User: The target is a DUF411 domain-containing protein from Bacteria, and the binder is a nanobody. Both chains are numbered sequentially from their first residue.
Target: MVTVYLASLPSVQAAETVDATLYKNPSCRCCDQYAAYLRQYDYEIKVTETPNLRQFKAEHGVPSRLQSCHTMLLDGYVIEGHVPVGVINKLLDERPEIRGVSLPGMPQGSPGMSGQKREPFVIYAITDDEMSIYATD
Starting nanobody: QVQLVESGGGLVQAGGSLRLSCAASGSTSSVDVMGWYRQAPGKERELVAAILTSSGSTYYADSVKGRFTISRDNAKNTVYLQMNSLKPEDTAVYYCAARQFRRGKSYWGQGTQVTVSS

The predicted pose of the binder on its target:
């Protein structure tokens, strides 16, 4: 009996659902708005409250000057703040050897924030050594 | 408060060079990043190049990589943009900007016109 194996070509497929955990202070409403924003783009976001978010950020390598109101862990990356989904998609496509990315503060008009966007967003790379600019949006 | 004054713009032929300067004054010690943005007519303002004040790390938009160089003179609180191999597509008003992360503030210069003719 001869068994013929059809060799399937390996395909590069984006994950259909990417699980993420967003860590926030209990009263952060913009953090909840950001989670809702990402769910519109097929991200599965678990929202978790933590009693010491600042220590959590330090433990995950987020420099104090790059901090925002929430920290998300996503597929091995740290996503700090209200990072637009296009940058997250770029990050997951490129898979650079960095800890993560940050949009520091809560810029007006960023996802989950109110108001009109007034300037391009600059997203910084979080590394173990020095910070750098990863992308703009 | 941070004040930014640009200079060095002008008219240049394609293939030529210009050097923009941005002198910063005021509360400059709290500035985390300085950069150059540009805005062509009918387009949104875009980041061209930036330099982080703490690390000196630089960023360039893909459209200018290899042609433009940003640098900073810490002693003079001045940021430069060396623009080489200029193309008509580089025609825009160029704005210097400074950002303070913790204060959430951005400061802008008044802009300087760069016009590249063929």
């Amino acid at each position: 009996m001869v068994t013929v194996y059809l060799a399937s070509l390996p395909s590069v497929q984006a994950a259909e659902t990417v699980d993420a955990t967003l860590y926030k202070n209990p009263s952060c409403r913009c953090c909840d708005q950001y989670a809702a924003y990402l769910r519109q783009y097929d991200y599965e976001i678990k929202v978790t409250e933590t009693p010491n978010l600042r220590q959590f950020k330090a433990e995950h390598g987020v420099p104090s000057r790059l901090q925002s109101c929430h920290t998300m862990l996503l597929d091995g990356y740290v996503i700090e703040g209200h990072v637009p989904v296009g940058v997250i998609n770029k990050l997951l496509d490129e898979r650079p050897e960095i800890r993560g990315v940050s949009l520091p503060g809560m810029p007006q008009g960023s996802p989950g924030m109110s108001g009109q966007k007034r300037e391009p967003f600059v997203i910084y790379a979080i590394t173990d050594d020095e910070m750098s600019i990863y992308a703009t949006d | 408060q941070v004040q930014l004054v640009e200079s060095g713009g002008g008219l240049v032929q394609a293939g030529g060079s210009l050097r923009l300067s941005c002198a910063a004054s005021g509360s400059t010690s709290s500035v985390d990043v300085m950069g150059w943005y540009r805005q062509a007519p009918g387009k949104e303002r875009e980041l061209v190049a930036a330099i982080l004040t703490s690390s000196g790390s630089t960023y360039y938009a893909d459209s200018v990589k290899g042609r433009f160089t940003i640098s900073r003179d810490n002693a003079k609180n001045t940021v430069y943009l060396q623009m080489n191999s200029l193309k008509p597509e580089d025609t825009a008003v160029y704005y210097c900007a400074a950002r303070q992360f913790r204060r959430g503030k951005s400061y802008w210069g008044q802009g300087t016109q760069v016009t590249v003719s063929s």
Structures and binding changes alike are computed by a prediction model; nothing here has been measured in the lab. Trial 1 is L52K. Leu52 sits in CDR2 and packs against the target's Tyr124, Met131 and Ser132. In terms of binding, is the variant an improvement or a regression over the parent sequence?

Reply: A regression, and a large one by prediction. The parent sequence stays as it is. With Lys52 the model no longer settles on a confident placement, so there are no new contacts to read. A likely reason is that leucine offers a greasy side chain to a largely nonpolar patch, where lysine brings a charge with no evident partner.

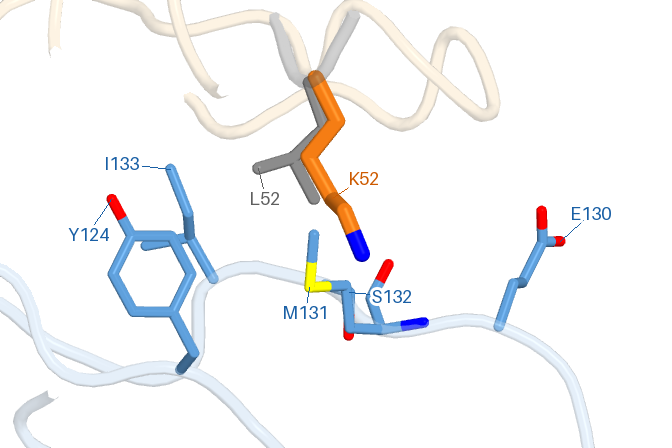
L52K: the old side chain is gray, the new one orange, and target residues, including Tyr124, Met131 and Ser132, are blue. The close-ups each come from a single predicted structure, whose polar contacts are dashed; the discussion ignores those that don't recur across predictions.

User: Trial 2 is R99I, in CDR3. Arg99 makes only marginal contact with the target's Pro104, Pro107 and Glu119. After this mutation, how well does the binder bind?

Reply: Probably less well than before; the predicted loss is plain, though not among the largest. The parent sequence is kept. The model gives no trustworthy pose for Ile99. Arginine's positive charge lies near the negative Glu119, and isoleucine removes it, which may matter more than the sparse contacts suggest.

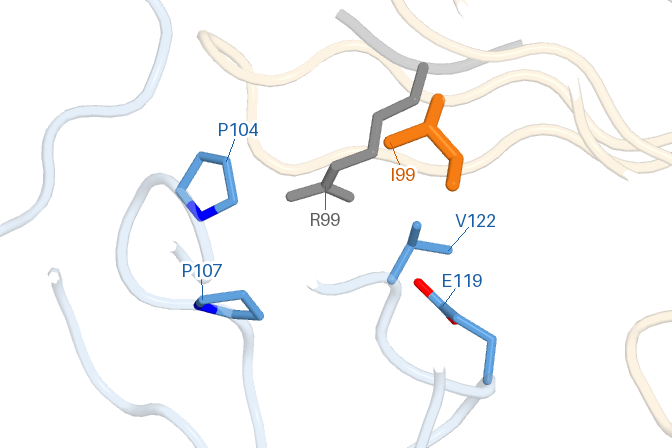
R99I beside the target's Pro104, Pro107, Glu119 and Val122.

User: Trial 3 returns to position 52 with L52W. The old residue is still Leu52, on Tyr124, Met131 and Ser132 of the target. Say what the mutation does to the interaction.

Reply: It loosens the interaction, by a clear margin in the prediction. The parent sequence remains unchanged. The placement of Trp52 is too uncertain to list contacts. Tryptophan is nonpolar enough for this patch, so its much greater bulk is the likelier problem, though without a reliable pose that stays a guess.

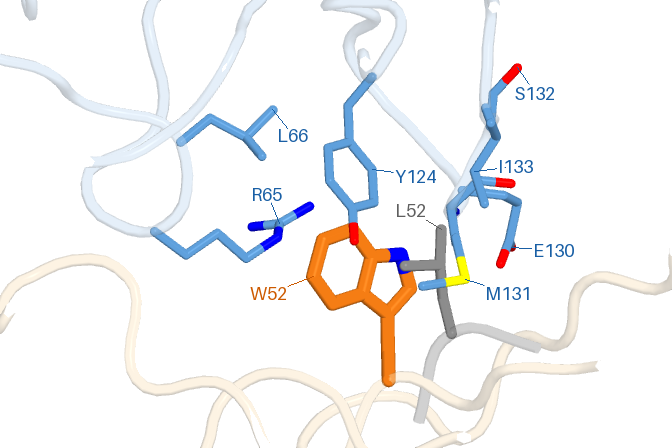
L52W near the target's Tyr124, Glu130, Met131, Ser132 and Ile133.

User: Trial 4 is Y59S, also in CDR2. Tyr59 packs on Ile133 and Thr136 of the target. Does the variant enhance binding?

Reply: No, it is predicted to reduce binding, and plainly so. The parent sequence carries on without it. Ser59 still rests on Ile133 but loses Thr136. The likely reason is simple: serine is small and has no aromatic ring, so it covers less of the target's surface than tyrosine does.

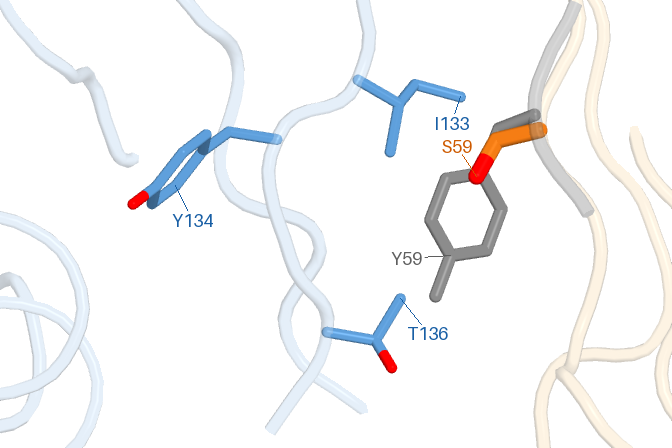
Y59S with the target's Ile133, Tyr134 and Thr136.

User: Trial 5 is S106R, in CDR3. Ser106 hydrogen-bonds to the target's Glu119. Should this mutation go into the affinity-maturation round?

Reply: No; it seems to undermine binding, with a large predicted loss. Ser106 stays in the parent sequence. The model has no confident position for Arg106. Charge alone would make arginine look attractive beside a glutamate, so the trouble is more likely its length and bulk where a small residue had fitted.

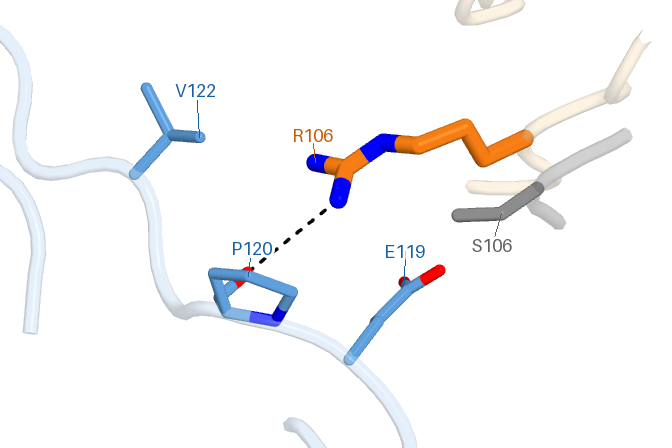
S106R near the target's Glu119, Pro120 and Val122.

User: Trial 6 moves to CDR1 with D32S. Asp32 forms a salt bridge with the target's Arg65. Is the variant an improvement or a regression?

Reply: A regression, again a large one in the model's estimate. The parent sequence keeps Asp32. No dependable pose comes back for Ser32. Serine is polar but uncharged, so it cannot replace the salt bridge to Arg65, and that lost pairing is the probable cause.

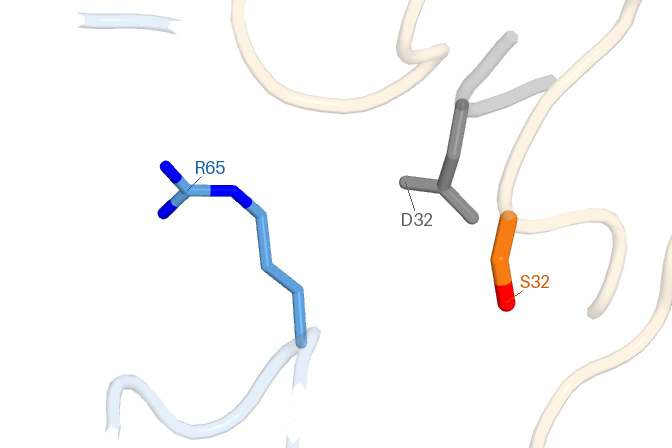
D32S facing the target's Arg65.

User: Trial 7 is F101W, in CDR3. Phe101 packs on a broad set of target residues: Arg65, Leu66, Pro104, Tyr124 and Met131. How well does the binder bind after the mutation?

Reply: Probably much less well than before. The parent sequence holds on to Phe101. The modelled position of Trp101 is not reliable enough to describe. Since tryptophan is also aromatic and nonpolar, the plausible difference is size: the larger ring system may not fit among so many neighbors.

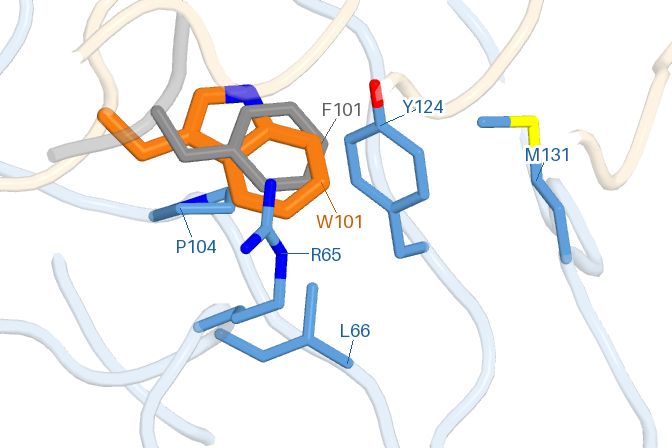
F101W among the target's Arg65, Leu66, Pro104, Tyr124 and Met131.

User: Trial 8 is G104F, in CDR3. Gly104 has no steady contact with the target. What does the mutation do to the interaction?

Reply: It tightens the interaction; the predicted gain is clear, and G104F joins the parent sequence. Phe104 of the binder now packs on Pro104 and Gly105 of the target. Elsewhere, the binder's Val33 reaches Tyr124 and Leu52 reaches Ile133, while Phe101 gives up Pro104. The likely benefit is that a side chain with a large nonpolar surface now covers a loop that glycine left untouched.

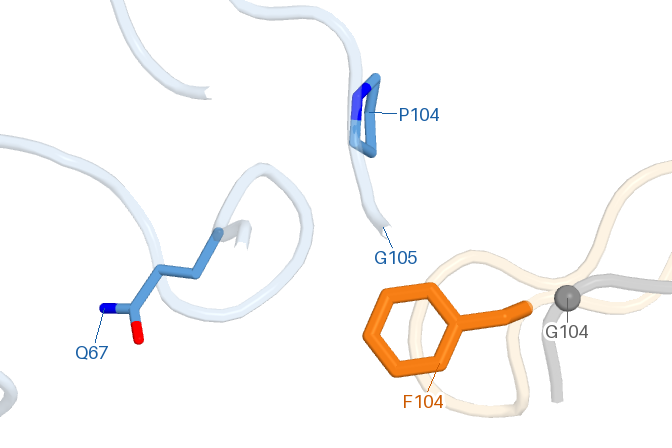
G104F beside the target's Gln67, Pro104 and Gly105.

User: Trial 9 builds on that parent sequence with D32Y. Asp32 still holds its salt bridge to the target's Arg65. Does the variant enhance binding?

Reply: No, it is predicted to reduce binding severely. The parent sequence retains Asp32. Tyr32 gets no confident placement. Tyrosine could in principle lie against an arginine, but it has no negative charge to offer, and losing that charge is the likeliest explanation.

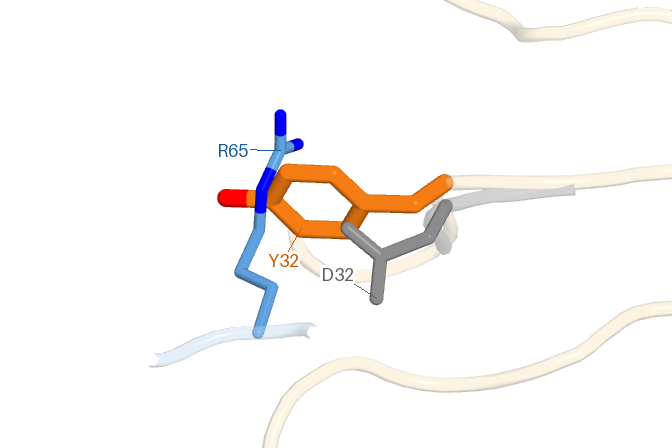
D32Y facing the target's Arg65.

User: Trial 10 is S106K. Ser106 has the same hydrogen bond to the target's Glu119 as before. Should this mutation go into the affinity-maturation round?

Reply: No; it seems to undermine binding, and by a wide predicted margin. Ser106 remains in the parent sequence. Lys106 has no pose worth interpreting. As with arginine here, a positive charge near Glu119 does not rescue the variant, which again points, tentatively, to a site that suits a short side chain.

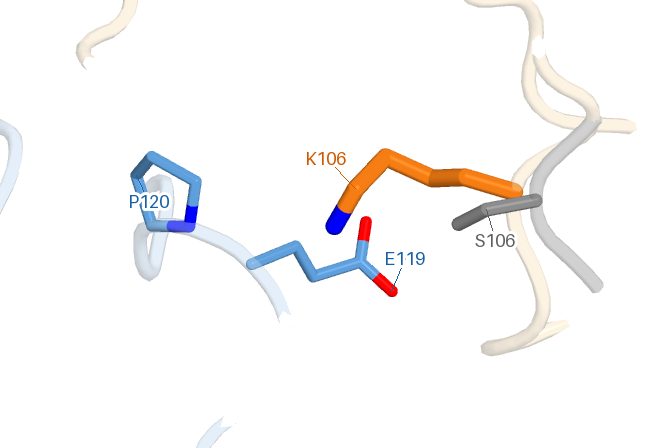
S106K near the target's Glu119 and Pro120.

User: Trial 11 repeats D32S, now with Phe104 in the parent sequence. Asp32 is still paired with the target's Arg65. Improvement or regression this time?

Reply: A regression, and once more a large predicted one, so the parent sequence is unchanged. Ser32 again lacks a confident pose. The added CDR3 contacts of Phe104 evidently don't make up for the change in the model, which fits the idea that the charge pairing at Arg65 is hard to replace.

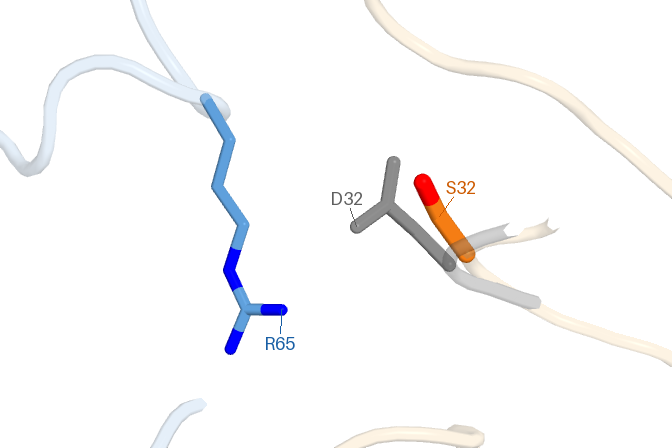
D32S, in the background containing Phe104, facing the target's Arg65.

User: Trial 12 is S55N, in CDR2. Ser55 packs on the target's Glu130. How well does the binder bind afterwards?

Reply: Probably about as well as before. The parent sequence keeps Ser55. Asn55's side chain is modelled with a hydrogen bond to the backbone of Met131, in place of the packing on Glu130. Perhaps one modest polar contact simply stands in for another.

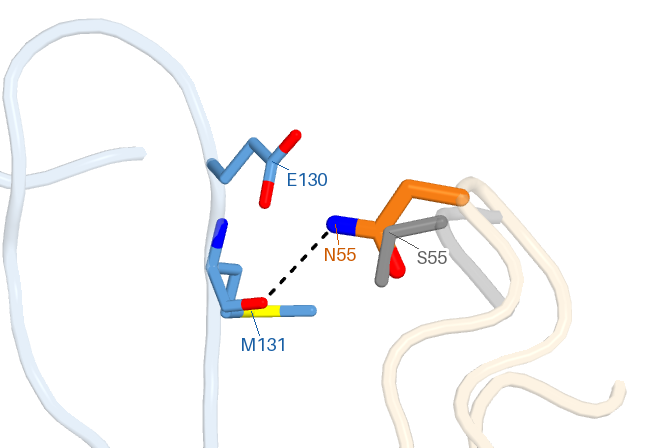
S55N beside the target's Glu130 and Met131.

User: Trial 13 is D32E, at the CDR1 position that bridges to the target's Arg65. What does this mutation do to the interaction?

Reply: Nothing notable; the interaction is predicted to hold. With no gain to carry forward, the parent sequence still has Asp32. Glu32 also forms a salt bridge with Arg65. Glutamate is slightly longer but keeps the negative charge, which is probably why it is tolerated where serine and tyrosine are not.

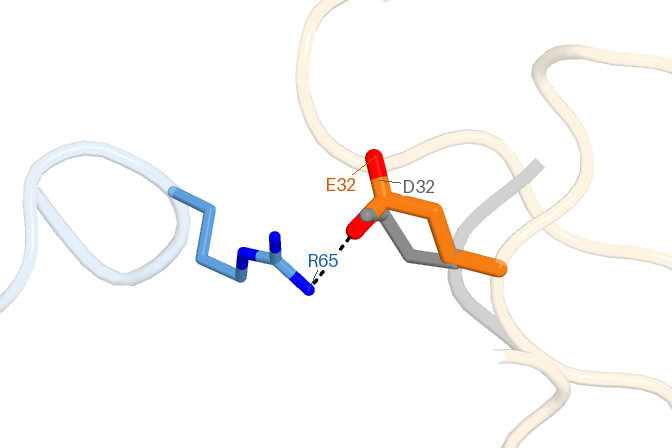
D32E facing the target's Arg65.

User: Trial 14 is L52F. In the current parent sequence, Leu52 packs on the target's Met131 and Ile133. Does the variant enhance binding?

Reply: Yes, it is predicted to enhance binding by a clear step, and L52F enters the parent sequence. Phe52 packs on Tyr124, Met131, Ser132 and Ile133. The binder's Arg45 also comes to rest on Pro120 and Ser57 hydrogen-bonds to Glu130, although Val33 lets go of Tyr124. A plausible reading is that phenylalanine fills this nonpolar patch better than leucine, without tryptophan's extra bulk.

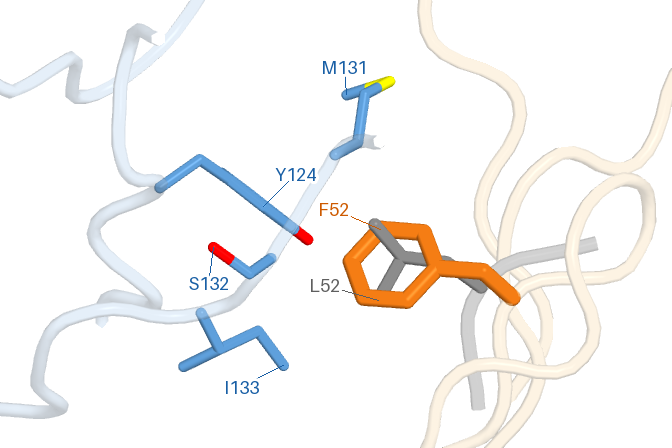
L52F among the target's Tyr124, Met131, Ser132 and Ile133.

User: Trial 15 is F101L. Phe101 now packs on Arg65, Leu66, Tyr124 and Met131 of the target. Should this mutation go into the affinity-maturation round?

Reply: Yes; it seems to boost binding, with a clear predicted gain, and it becomes part of the parent sequence. Leu101 keeps Arg65, Tyr124 and Met131 but drops Leu66. Nearby, the binder's Arg102 now packs on Arg65, while Leu47 loses Val122. The contacts don't fully explain the gain. Leucine may simply fit more easily here as a smaller nonpolar side chain.

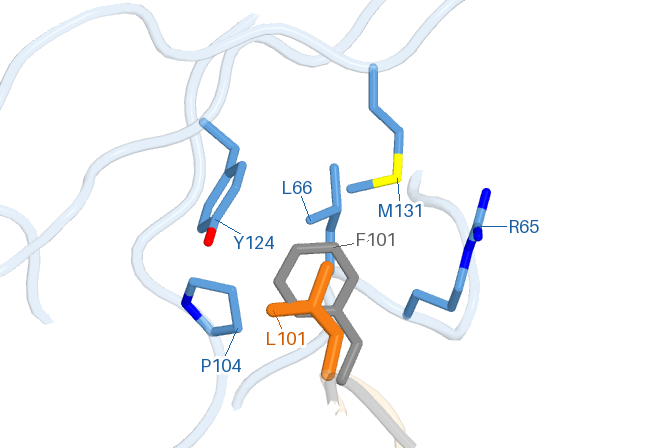
F101L among the target's Arg65, Leu66, Pro104, Tyr124 and Met131.

User: Trial 16 is T53S, in CDR2. Thr53 makes no steady contact with the target. Is the variant an improvement or a regression?

Reply: Neither; it is predicted to perform on par, and the parent sequence keeps Thr53. Ser53 makes no steady contact either. Both side chains are small and polar, so little change is unsurprising.

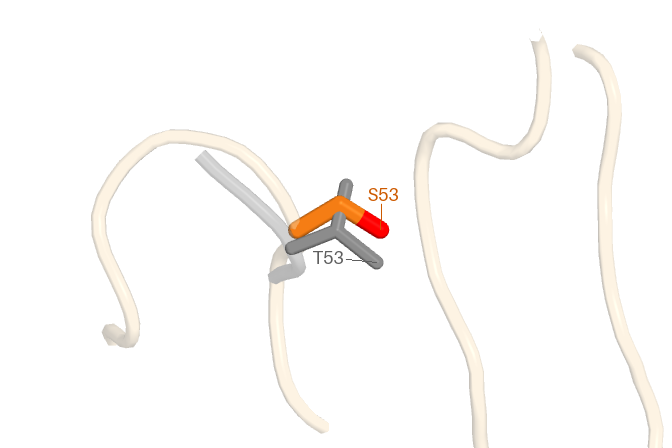
T53S in the binder's CDR2, with no target residue close enough to be drawn.

User: Which design is the overall best, then?

Reply: The parent sequence as it stood after F101L, which carries G104F, L52F and F101L together. It is predicted to bind far better than the starting nanobody, and its modelled interface is confident.
Final nanobody: QVQLVESGGGLVQAGGSLRLSCAASGSTSSVDVMGWYRQAPGKERELVAAIFTSSGSTYYADSVKGRFTISRDNAKNTVYLQMNSLKPEDTAVYYCAARQLRRFKSYWGQGTQVTVSS

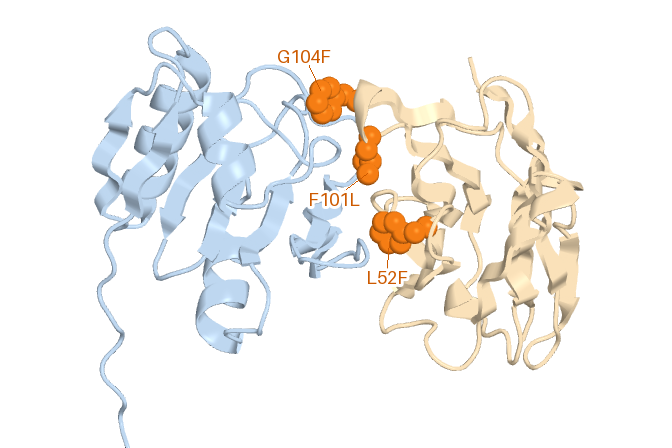
The whole final complex, with the target pale blue, the binder pale orange, and the side chains that differ from the start shown as orange spheres.

User: What does this target want from a binder?

Reply: The predictions favor a negative charge at position 32, facing the target's Arg65. Aspartate and glutamate both serve, while serine and tyrosine fail.

At position 52, they favor a nonpolar side chain of middling size against Tyr124, Met131, Ser132 and Ile133. Phenylalanine does better than leucine; lysine and tryptophan are best avoided. Position 101 also favors a nonpolar residue without excess bulk: leucine over phenylalanine, and not tryptophan. The failures at both positions came in the earlier background, so those comparisons are not perfectly matched.

Tyr59 is worth keeping over serine for its packing on Ile133, and Phe104 over glycine for covering Pro104 and Gly105. Near Glu119, the models favor a small serine at 106, not a long, positively charged side chain. They also favor arginine over isoleucine at 99, where the final model shows a salt bridge to Glu119.

Positions 53 and 55 look more forgiving, at least for T53S and S55N. All of this remains prediction, and whether any of these designs really binds is unknown.